# Antibody variants against the primase-helicase zinc-binding domain

The target is the zinc-binding domain of primase-helicase (residues unprefixed): MKPMMGSNGLLECHKCGSLDVYACVKGSAWIIECNDCGKKGGEYLRLCTAVRSWNTRGGQLYTVEDYKHDALERKHGL

The starting antibody Fv (heavy chain H:, light chain L:, each numbered sequentially): VH: QVQLQESGPGLVKPSQTLSLTCSFSGFSLSALGIAVGWIRQPSGKGLEWLAYIGGGDFKQYNPSLKSRLTISKDTSKNQVSLKITSVTAADTAVYFCARVYDDYFDYWGQGTLVTVSS VL: DIQMTQSTSSLSASVGDRVTITCRASQRIDGYLAWYQQKPGKAVKLLIYYADKLQSGVPSRFSGSGSGTDYTLTISSLQQEDFATYFCQQHFDNTPTFGQGTKLEIK

A model of the two together, with the target as the first chain:
Amino acid sequence: MKPMMGSNGLLECHKCGSLDVYACVKGSAWIIECNDCGKKGGEYLRLCTAVRSWNTRGGQLYTVEDYKHDALERKHGL
Amino acid sequence: QVQLQESGPGLVKPSQTLSLTCSFSGFSLSALGIAVGWIRQPSGKGLEWLAYIGGGDFKQYNPSLKSRLTISKDTSKNQVSLKITSVTAADTAVYFCARVYDDYFDYWGQGTLVTVSS
Amino acid sequence: DIQMTQSTSSLSASVGDRVTITCRASQRIDGYLAWYQQKPGKAVKLLIYYADKLQSGVPSRFSGSGSGTDYTLTISSLQQEDFATYFCQQHFDNTPTFGQGTKLEIK
Repeated sequence: MKPMMGSNGLLECHKCGSLDVYACVKGSAWIIECNDCGKKGGEYLRLCTAVRSWNTRGGQLYTVEDYKHDALERKHGL
Repeated sequence: QVQLQESGPGLVKPSQTLSLTCSFSGFSLSALGIAVGWIRQPSGKGLEWLAYIGGGDFKQYNPSLKSRLTISKDTSKNQVSLKITSVTAADTAVYFCARVYDDYFDYWGQGTLVTVSS
Repeated sequence: DIQMTQSTSSLSASVGDRVTITCRASQRIDGYLAWYQQKPGKAVKLLIYYADKLQSGVPSRFSGSGSGTDYTLTISSLQQEDFATYFCQQHFDNTPTFGQGTKLEIK
């Protein structure tokens, strides 16, 4: 089942399914964090690596391009 | 202006703990995207990354060696330390510390040789 | 982890030659590749990061290229001081790995 992606390009939290997910800085590192349940991703020196890790589920990386068609379908009722 | 220098014991006996210190200047570990890392090179062989440590609680270890490695810092002294437990002859190498920026190593120390021998 | 392979362990060349050193990753690293120069008794020097970006202070005769899994370092006109060992390193993930090195020797 394909996870939902928020408008900020982050997948729904794999623990609680929330789209209220954001990137924050802790020391030298970026962390993706769920605002609803507090689930945290790993710590990375680069934001792009943190996002890539968060957006990988079951070994599959989900990108904004993977959802471009779905967003157009919802807008046009397809 | 960025400088790093390694300090180590030179000779360590098998089964003991190897302790290394990196003294650095010209930058802060608290900066985003910045860390200090350890890399080693056995004689005539390639480079192997060991660990890096940054601001806050940020640490990362080479997964193949993680159970034997401990990295720590003393920010007041601009020092990073690495311990490797239960050493064998396979741990004989030149040990480098280097500044990490965005997961690449832009400034390196000159290295310190550690020999594991009875 | 991501394995980095430099298939050529040593190369012989003359001053003035154009030299190319290759590096292959075991999976896609999408341009997150660095090149280093090592000479005996000296600190390792970063040459290239992000596959094709030249580190400050590195001569313009050094360049990098490649994408996906296959990368090259090129020295356009070899100088006496360029005889050294060259390593690639992926910085795609947070577990850096290095190629085995290519030693560039005087012919």

All structures here are predicted, and every binding outcome is computed from them, not measured.

1. Swapping G to A at position H:55, in CDR-H2, is disfavored by the calculation. The glycine backbone hydrogen-bonds to S28, whereas the alanine variant cannot be placed reliably on the target. The loop may need glycine's small size or flexibility. The starting design remains the template, the best design so far.

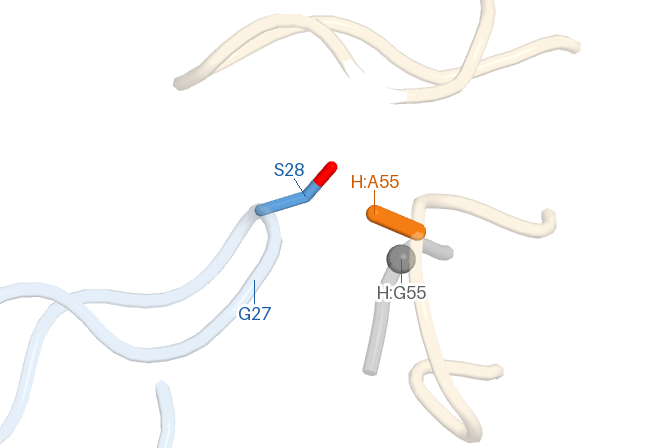
G to A at H:55 near G27 and S28, with the old side chain gray, the new one orange and target residues blue. Throughout, dashed lines are the polar contacts of just the one model drawn; a bond that most other predictions lack is treated as absent in the text.

2. D to N at position H:102, in CDR-H3, gives a better predicted binder and becomes the template. Both side chains rest against R46, so the contacts do not explain why a neutral amide does better than an acid beside this arginine.

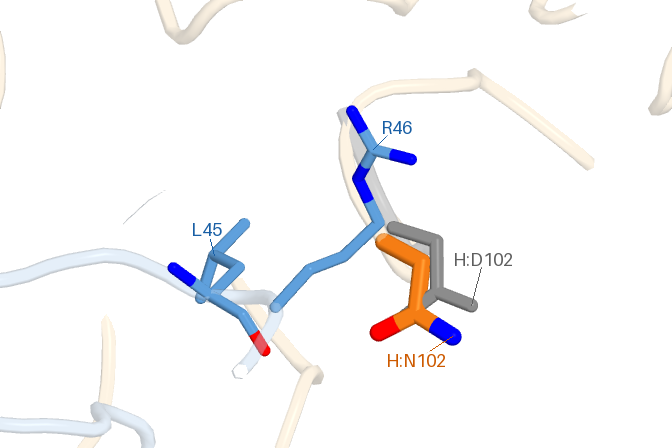
D to N at H:102, with L45 and R46.

3. This variant combines G to A at H:56 and F to L at H:58, in CDR-H2, with N to P at H:102, and is predicted to be very harmful. In the template, H:G56 grazes G27, H:F58 covers A29, E43 and L45, and H:N102 meets R46. No dependable pose emerges afterward. A lost ring or stiffer loops could be responsible, but the swaps cannot be separated.

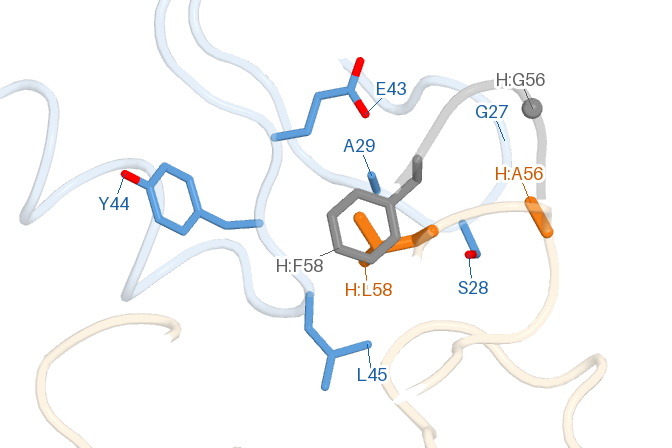
F to L at H:58 and G to A at H:56, with G27, A29, E43 and L45.

4. A to T at H:35 (CDR-H1), Y to F at H:52 (CDR-H2) and H to P at L:91 (CDR-L3) together make a much poorer predicted binder. The original heavy-chain residues touch L45, and the L:H91 backbone hydrogen-bonds to R46. The variant's placement is uncertain, so crowding by threonine or loop distortion by proline is only conjecture.

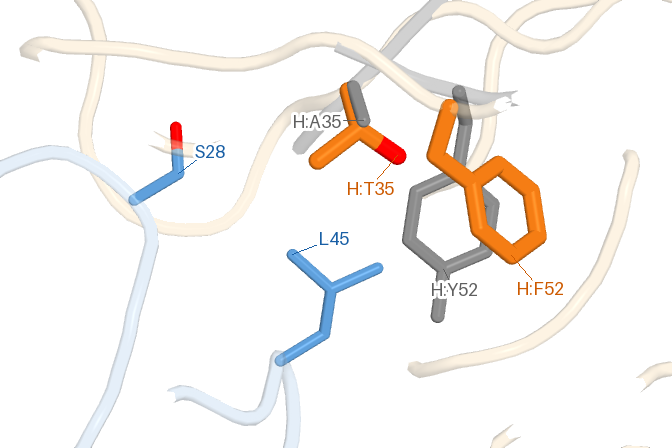
A to T at H:35 and Y to F at H:52, overlaid on the template's pose near S28 and L45.

5. Combining G to L at H:55, V to I at H:100 (CDR-H3) and H to Y at L:91 is strongly disfavored by the calculation. These positions originally meet S28, L45 and R46, respectively, and their new contacts cannot be modelled with confidence. Variant 1 makes the lost glycine a plausible suspect.

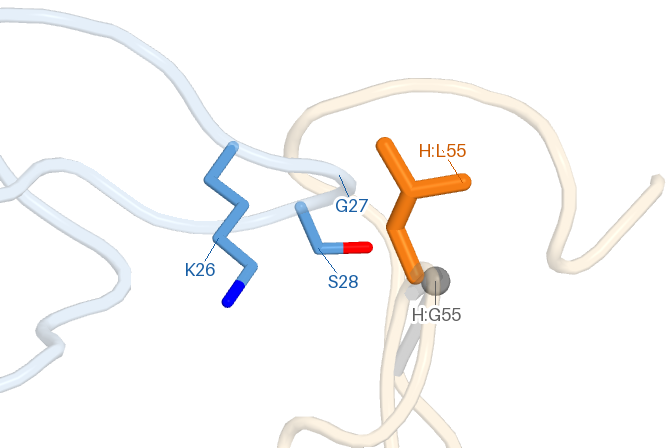
G to L at H:55, overlaid on the template's pose near K26, G27 and S28.

6. F to Y at H:58, H to Y at L:91 and T to L at L:95 (CDR-L3) are jointly predicted to be helpful, and all enter the template. Both tyrosines keep their predecessors' contacts, while L:95 makes no lasting contact either way. R46 gains hydrogen bonds to the backbones of H:N102 and L:D93 and contact with H:D103, though it leaves L:Y32. A better-enclosed arginine may explain the gain, but no single swap can claim it.

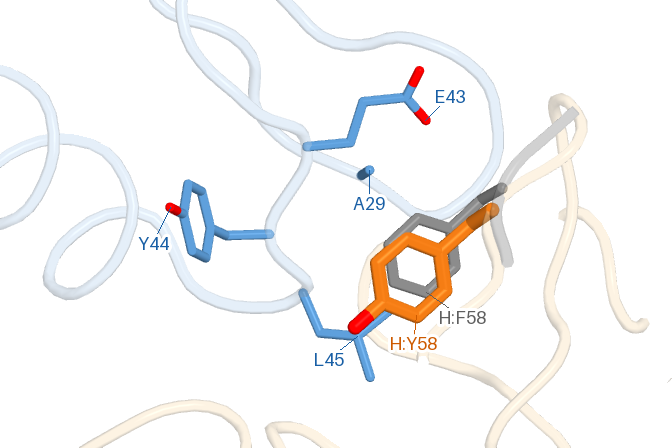
F to Y at H:58, with A29, E43, Y44 and L45.

7. Y to M at position H:52 is favored by the calculation and carried forward. Both residues lie against L45, but flexible, nonpolar methionine may fit the leucine more closely. H:Y58 now also reaches Y44, and the gain comes despite H:D57 approaching the similarly charged E43.

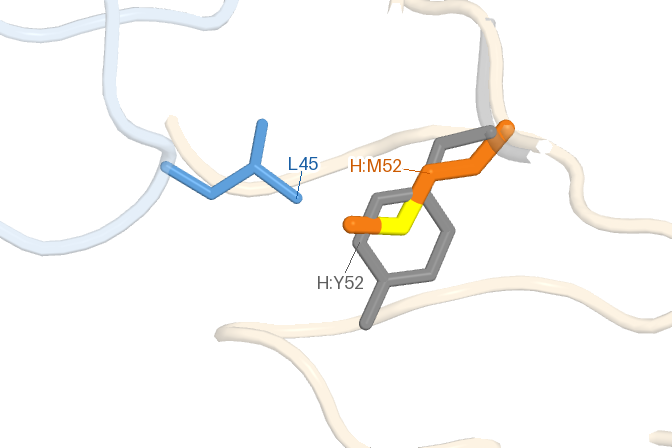
Y to M at H:52, with L45.

8. I to M at position H:34, in CDR-H1, is predicted to be harmless but no improvement, so the template stays. Its hydrogen bond to S28 uses the backbone and survives the swap. H:L29 and H:A31 lose their bonds to S28, and H:A35 parts from L45, without apparent net cost.

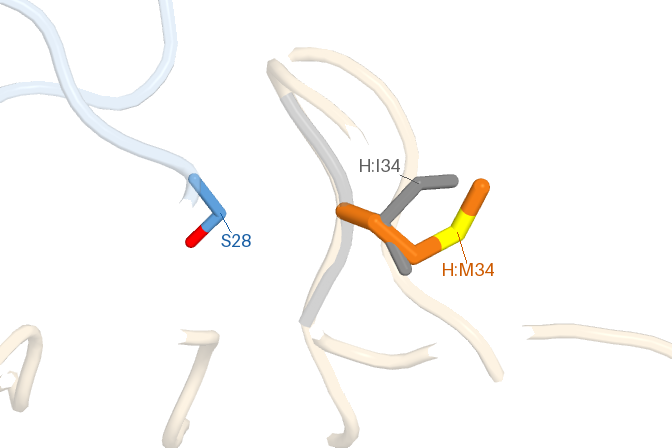
I to M at H:34, with S28.

9. Changing D to N at position L:93, in CDR-L3, leaves predicted binding about the same and is not kept. Either residue hydrogen-bonds to R46 through its backbone, which suggests that the negative charge here is dispensable.

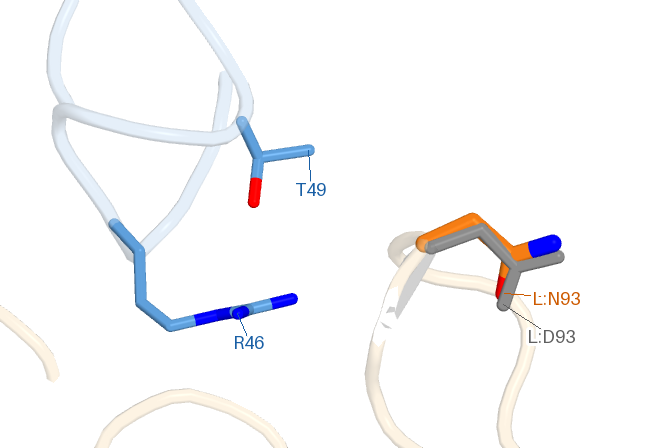
D to N at L:93, with R46 and T49.

10. With Y to L at position H:58, the antibody is a poorer predicted binder. Leucine still touches A29, E43, Y44 and L45, and both its backbone and H:Q60 add hydrogen bonds to E43. However, two CDR-H1 bonds to S28 disappear, as does the H:N102 bond to R46. A flat aromatic ring may seat the surrounding loops better than a branched side chain.

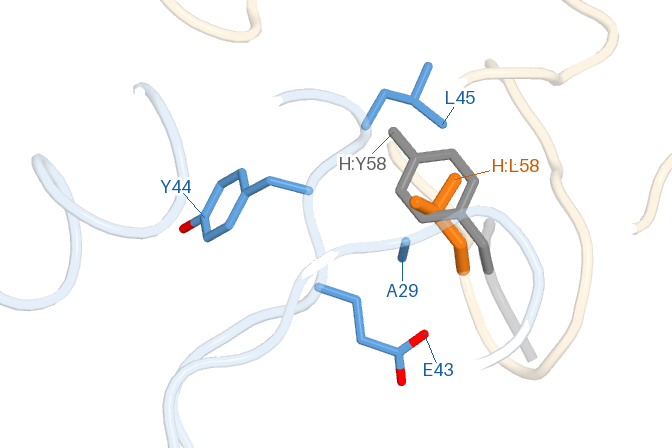
Y to L at H:58, with A29, E43, Y44 and L45.

11. D to Q at position H:103, in CDR-H3, is predicted to be very harmful. The template's aspartate lies against L45 and R46 and forms a salt bridge with the arginine. Glutamine keeps the packing and hydrogen-bonds to T49, but has no charge to pair. The lost salt bridge is the likeliest cause, although CDR-H2 also loses contact with K26 and Y44.

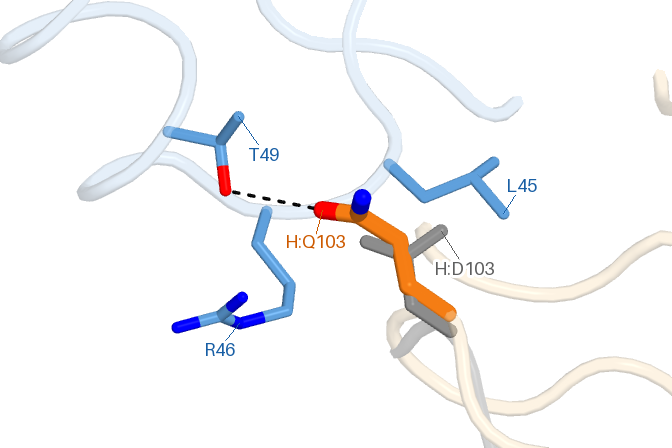
D to Q at H:103, with L45, R46 and T49.

12. G to N at position H:54, in CDR-H2, yields a much poorer predicted binder. Glycine only brushes S28, while asparagine hydrogen-bonds to its backbone and touches L45. Meanwhile H:L29, H:A31 and H:G33 all lose their bonds to S28. The added side chain seems to disrupt a network worth more than its own contacts.

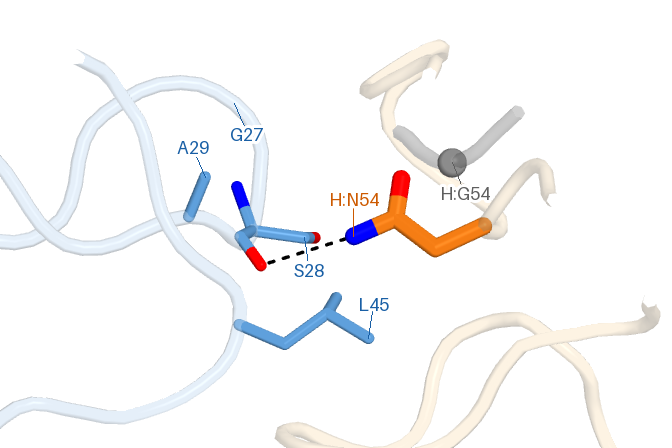
G to N at H:54, with G27, S28, A29 and L45.

13. Swapping F to V at position L:92, in CDR-L3, is disfavored by the calculation. Phenylalanine lies against R52, and its backbone hydrogen-bonds to both R46 and R52. Valine retains only the R46 bond, probably because it lacks the broad face on which an arginine can rest.

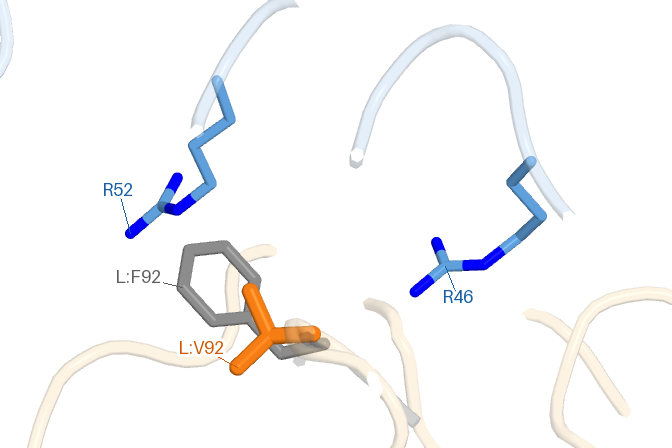
F to V at L:92, with R46 and R52.

14. G to A at H:55, Y to L at L:32 (CDR-L1) and F to D at L:92 are together predicted to be very harmful. Alanine keeps the S28 bond and presses against G27 and S28, while leucine gives up the tyrosine's contact with C48. Aspartate trades ring packing on R52 for a salt bridge, which does not rescue the combination. Only the alanine has been tested alone, so the blame may be shared.

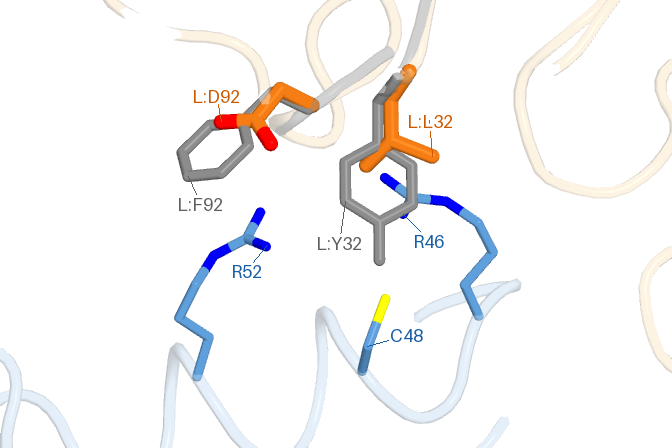
F to D at L:92 and Y to L at L:32, with R46, C48 and R52.

15. A variant carrying G to S at H:33 (CDR-H1), D to G at H:57 (CDR-H2) and Y to H at L:91 is strongly disfavored by the calculation. In the template, H:G33 bonds backbone to backbone with S28, H:D57 forms a salt bridge with K26, and L:Y91 both touches and hydrogen-bonds to R46. Glycine cannot supply that salt bridge, but without a trustworthy model of the complex the cause stays open.

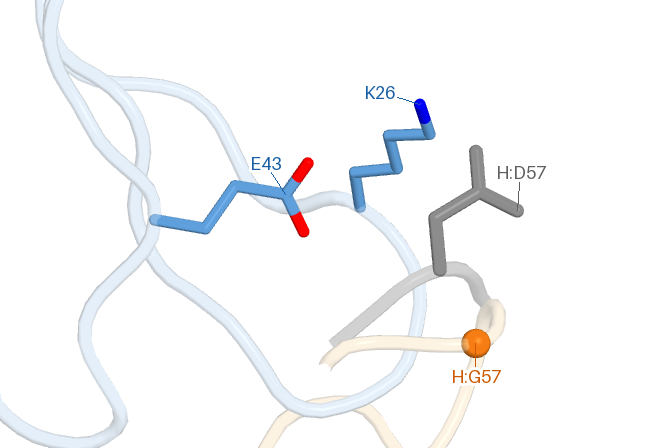
D to G at H:57, overlaid on the template's pose near K26 and E43.

16. V to T at H:100, N to D at H:102 and F to Y at L:92 produce a much poorer predicted binder. Their own contacts persist: H:100 skims L45, H:102 holds R46, and L:92 engages R46 and R52. L:Y91 stops packing against R46, but the contacts hardly explain so large a drop. Undoing variant 2 plausibly contributes.

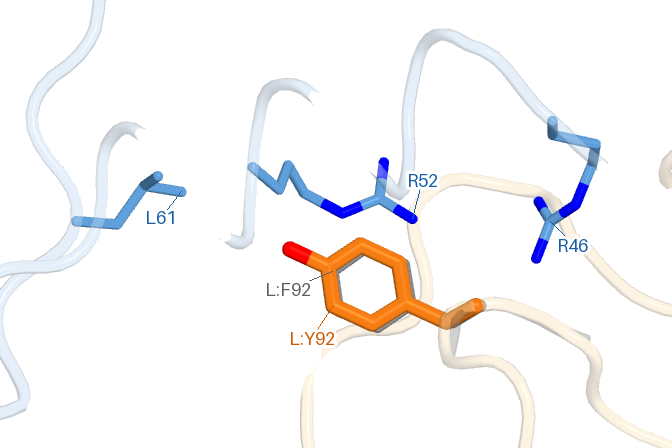
F to Y at L:92, with R46, R52 and L61.

The best design overall is variant 7, a far better predicted binder than the start. It carries Y to M at H:52, F to Y at H:58, D to N at H:102, H to Y at L:91 and T to L at L:95.

Its sequence: VH: QVQLQESGPGLVKPSQTLSLTCSFSGFSLSALGIAVGWIRQPSGKGLEWLAMIGGGDYKQYNPSLKSRLTISKDTSKNQVSLKITSVTAADTAVYFCARVYNDYFDYWGQGTLVTVSS VL: DIQMTQSTSSLSASVGDRVTITCRASQRIDGYLAWYQQKPGKAVKLLIYYADKLQSGVPSRFSGSGSGTDYTLTISSLQQEDFATYFCQQYFDNLPTFGQGTKLEIK

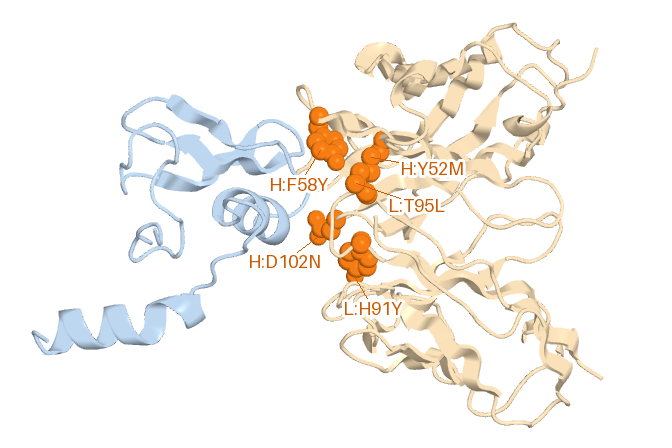
The final complex, with the target pale blue, the binder pale orange and side chains that differ from the start as orange spheres.

Against this target, the predictions favor a binder that grips S28, L45 and the arginines R46 and R52. S28 is held by backbone hydrogen bonds from CDR-H1 and H:G55, with glycine preferred at H:54 and H:55. Nearby, nonpolar H:L32 covers V25, A29 and W30, and acidic H:D57 pairs with K26, though neither was varied alone. Around L45, the predictions favor methionine at H:52 and an aromatic ring at H:58. For R46 they favor an acid at H:103, a neutral amide at H:102 and backbone bonds from CDR-L3, where tyrosine at L:91 is supported only as part of a combination. R52 is best served by phenylalanine at L:92.

The swaps to avoid are those that add side chains at H:54 or H:55, remove the charge at H:103, or replace the rings at H:58 and L:92 with smaller aliphatic groups, even when the model shows a new hydrogen bond in return.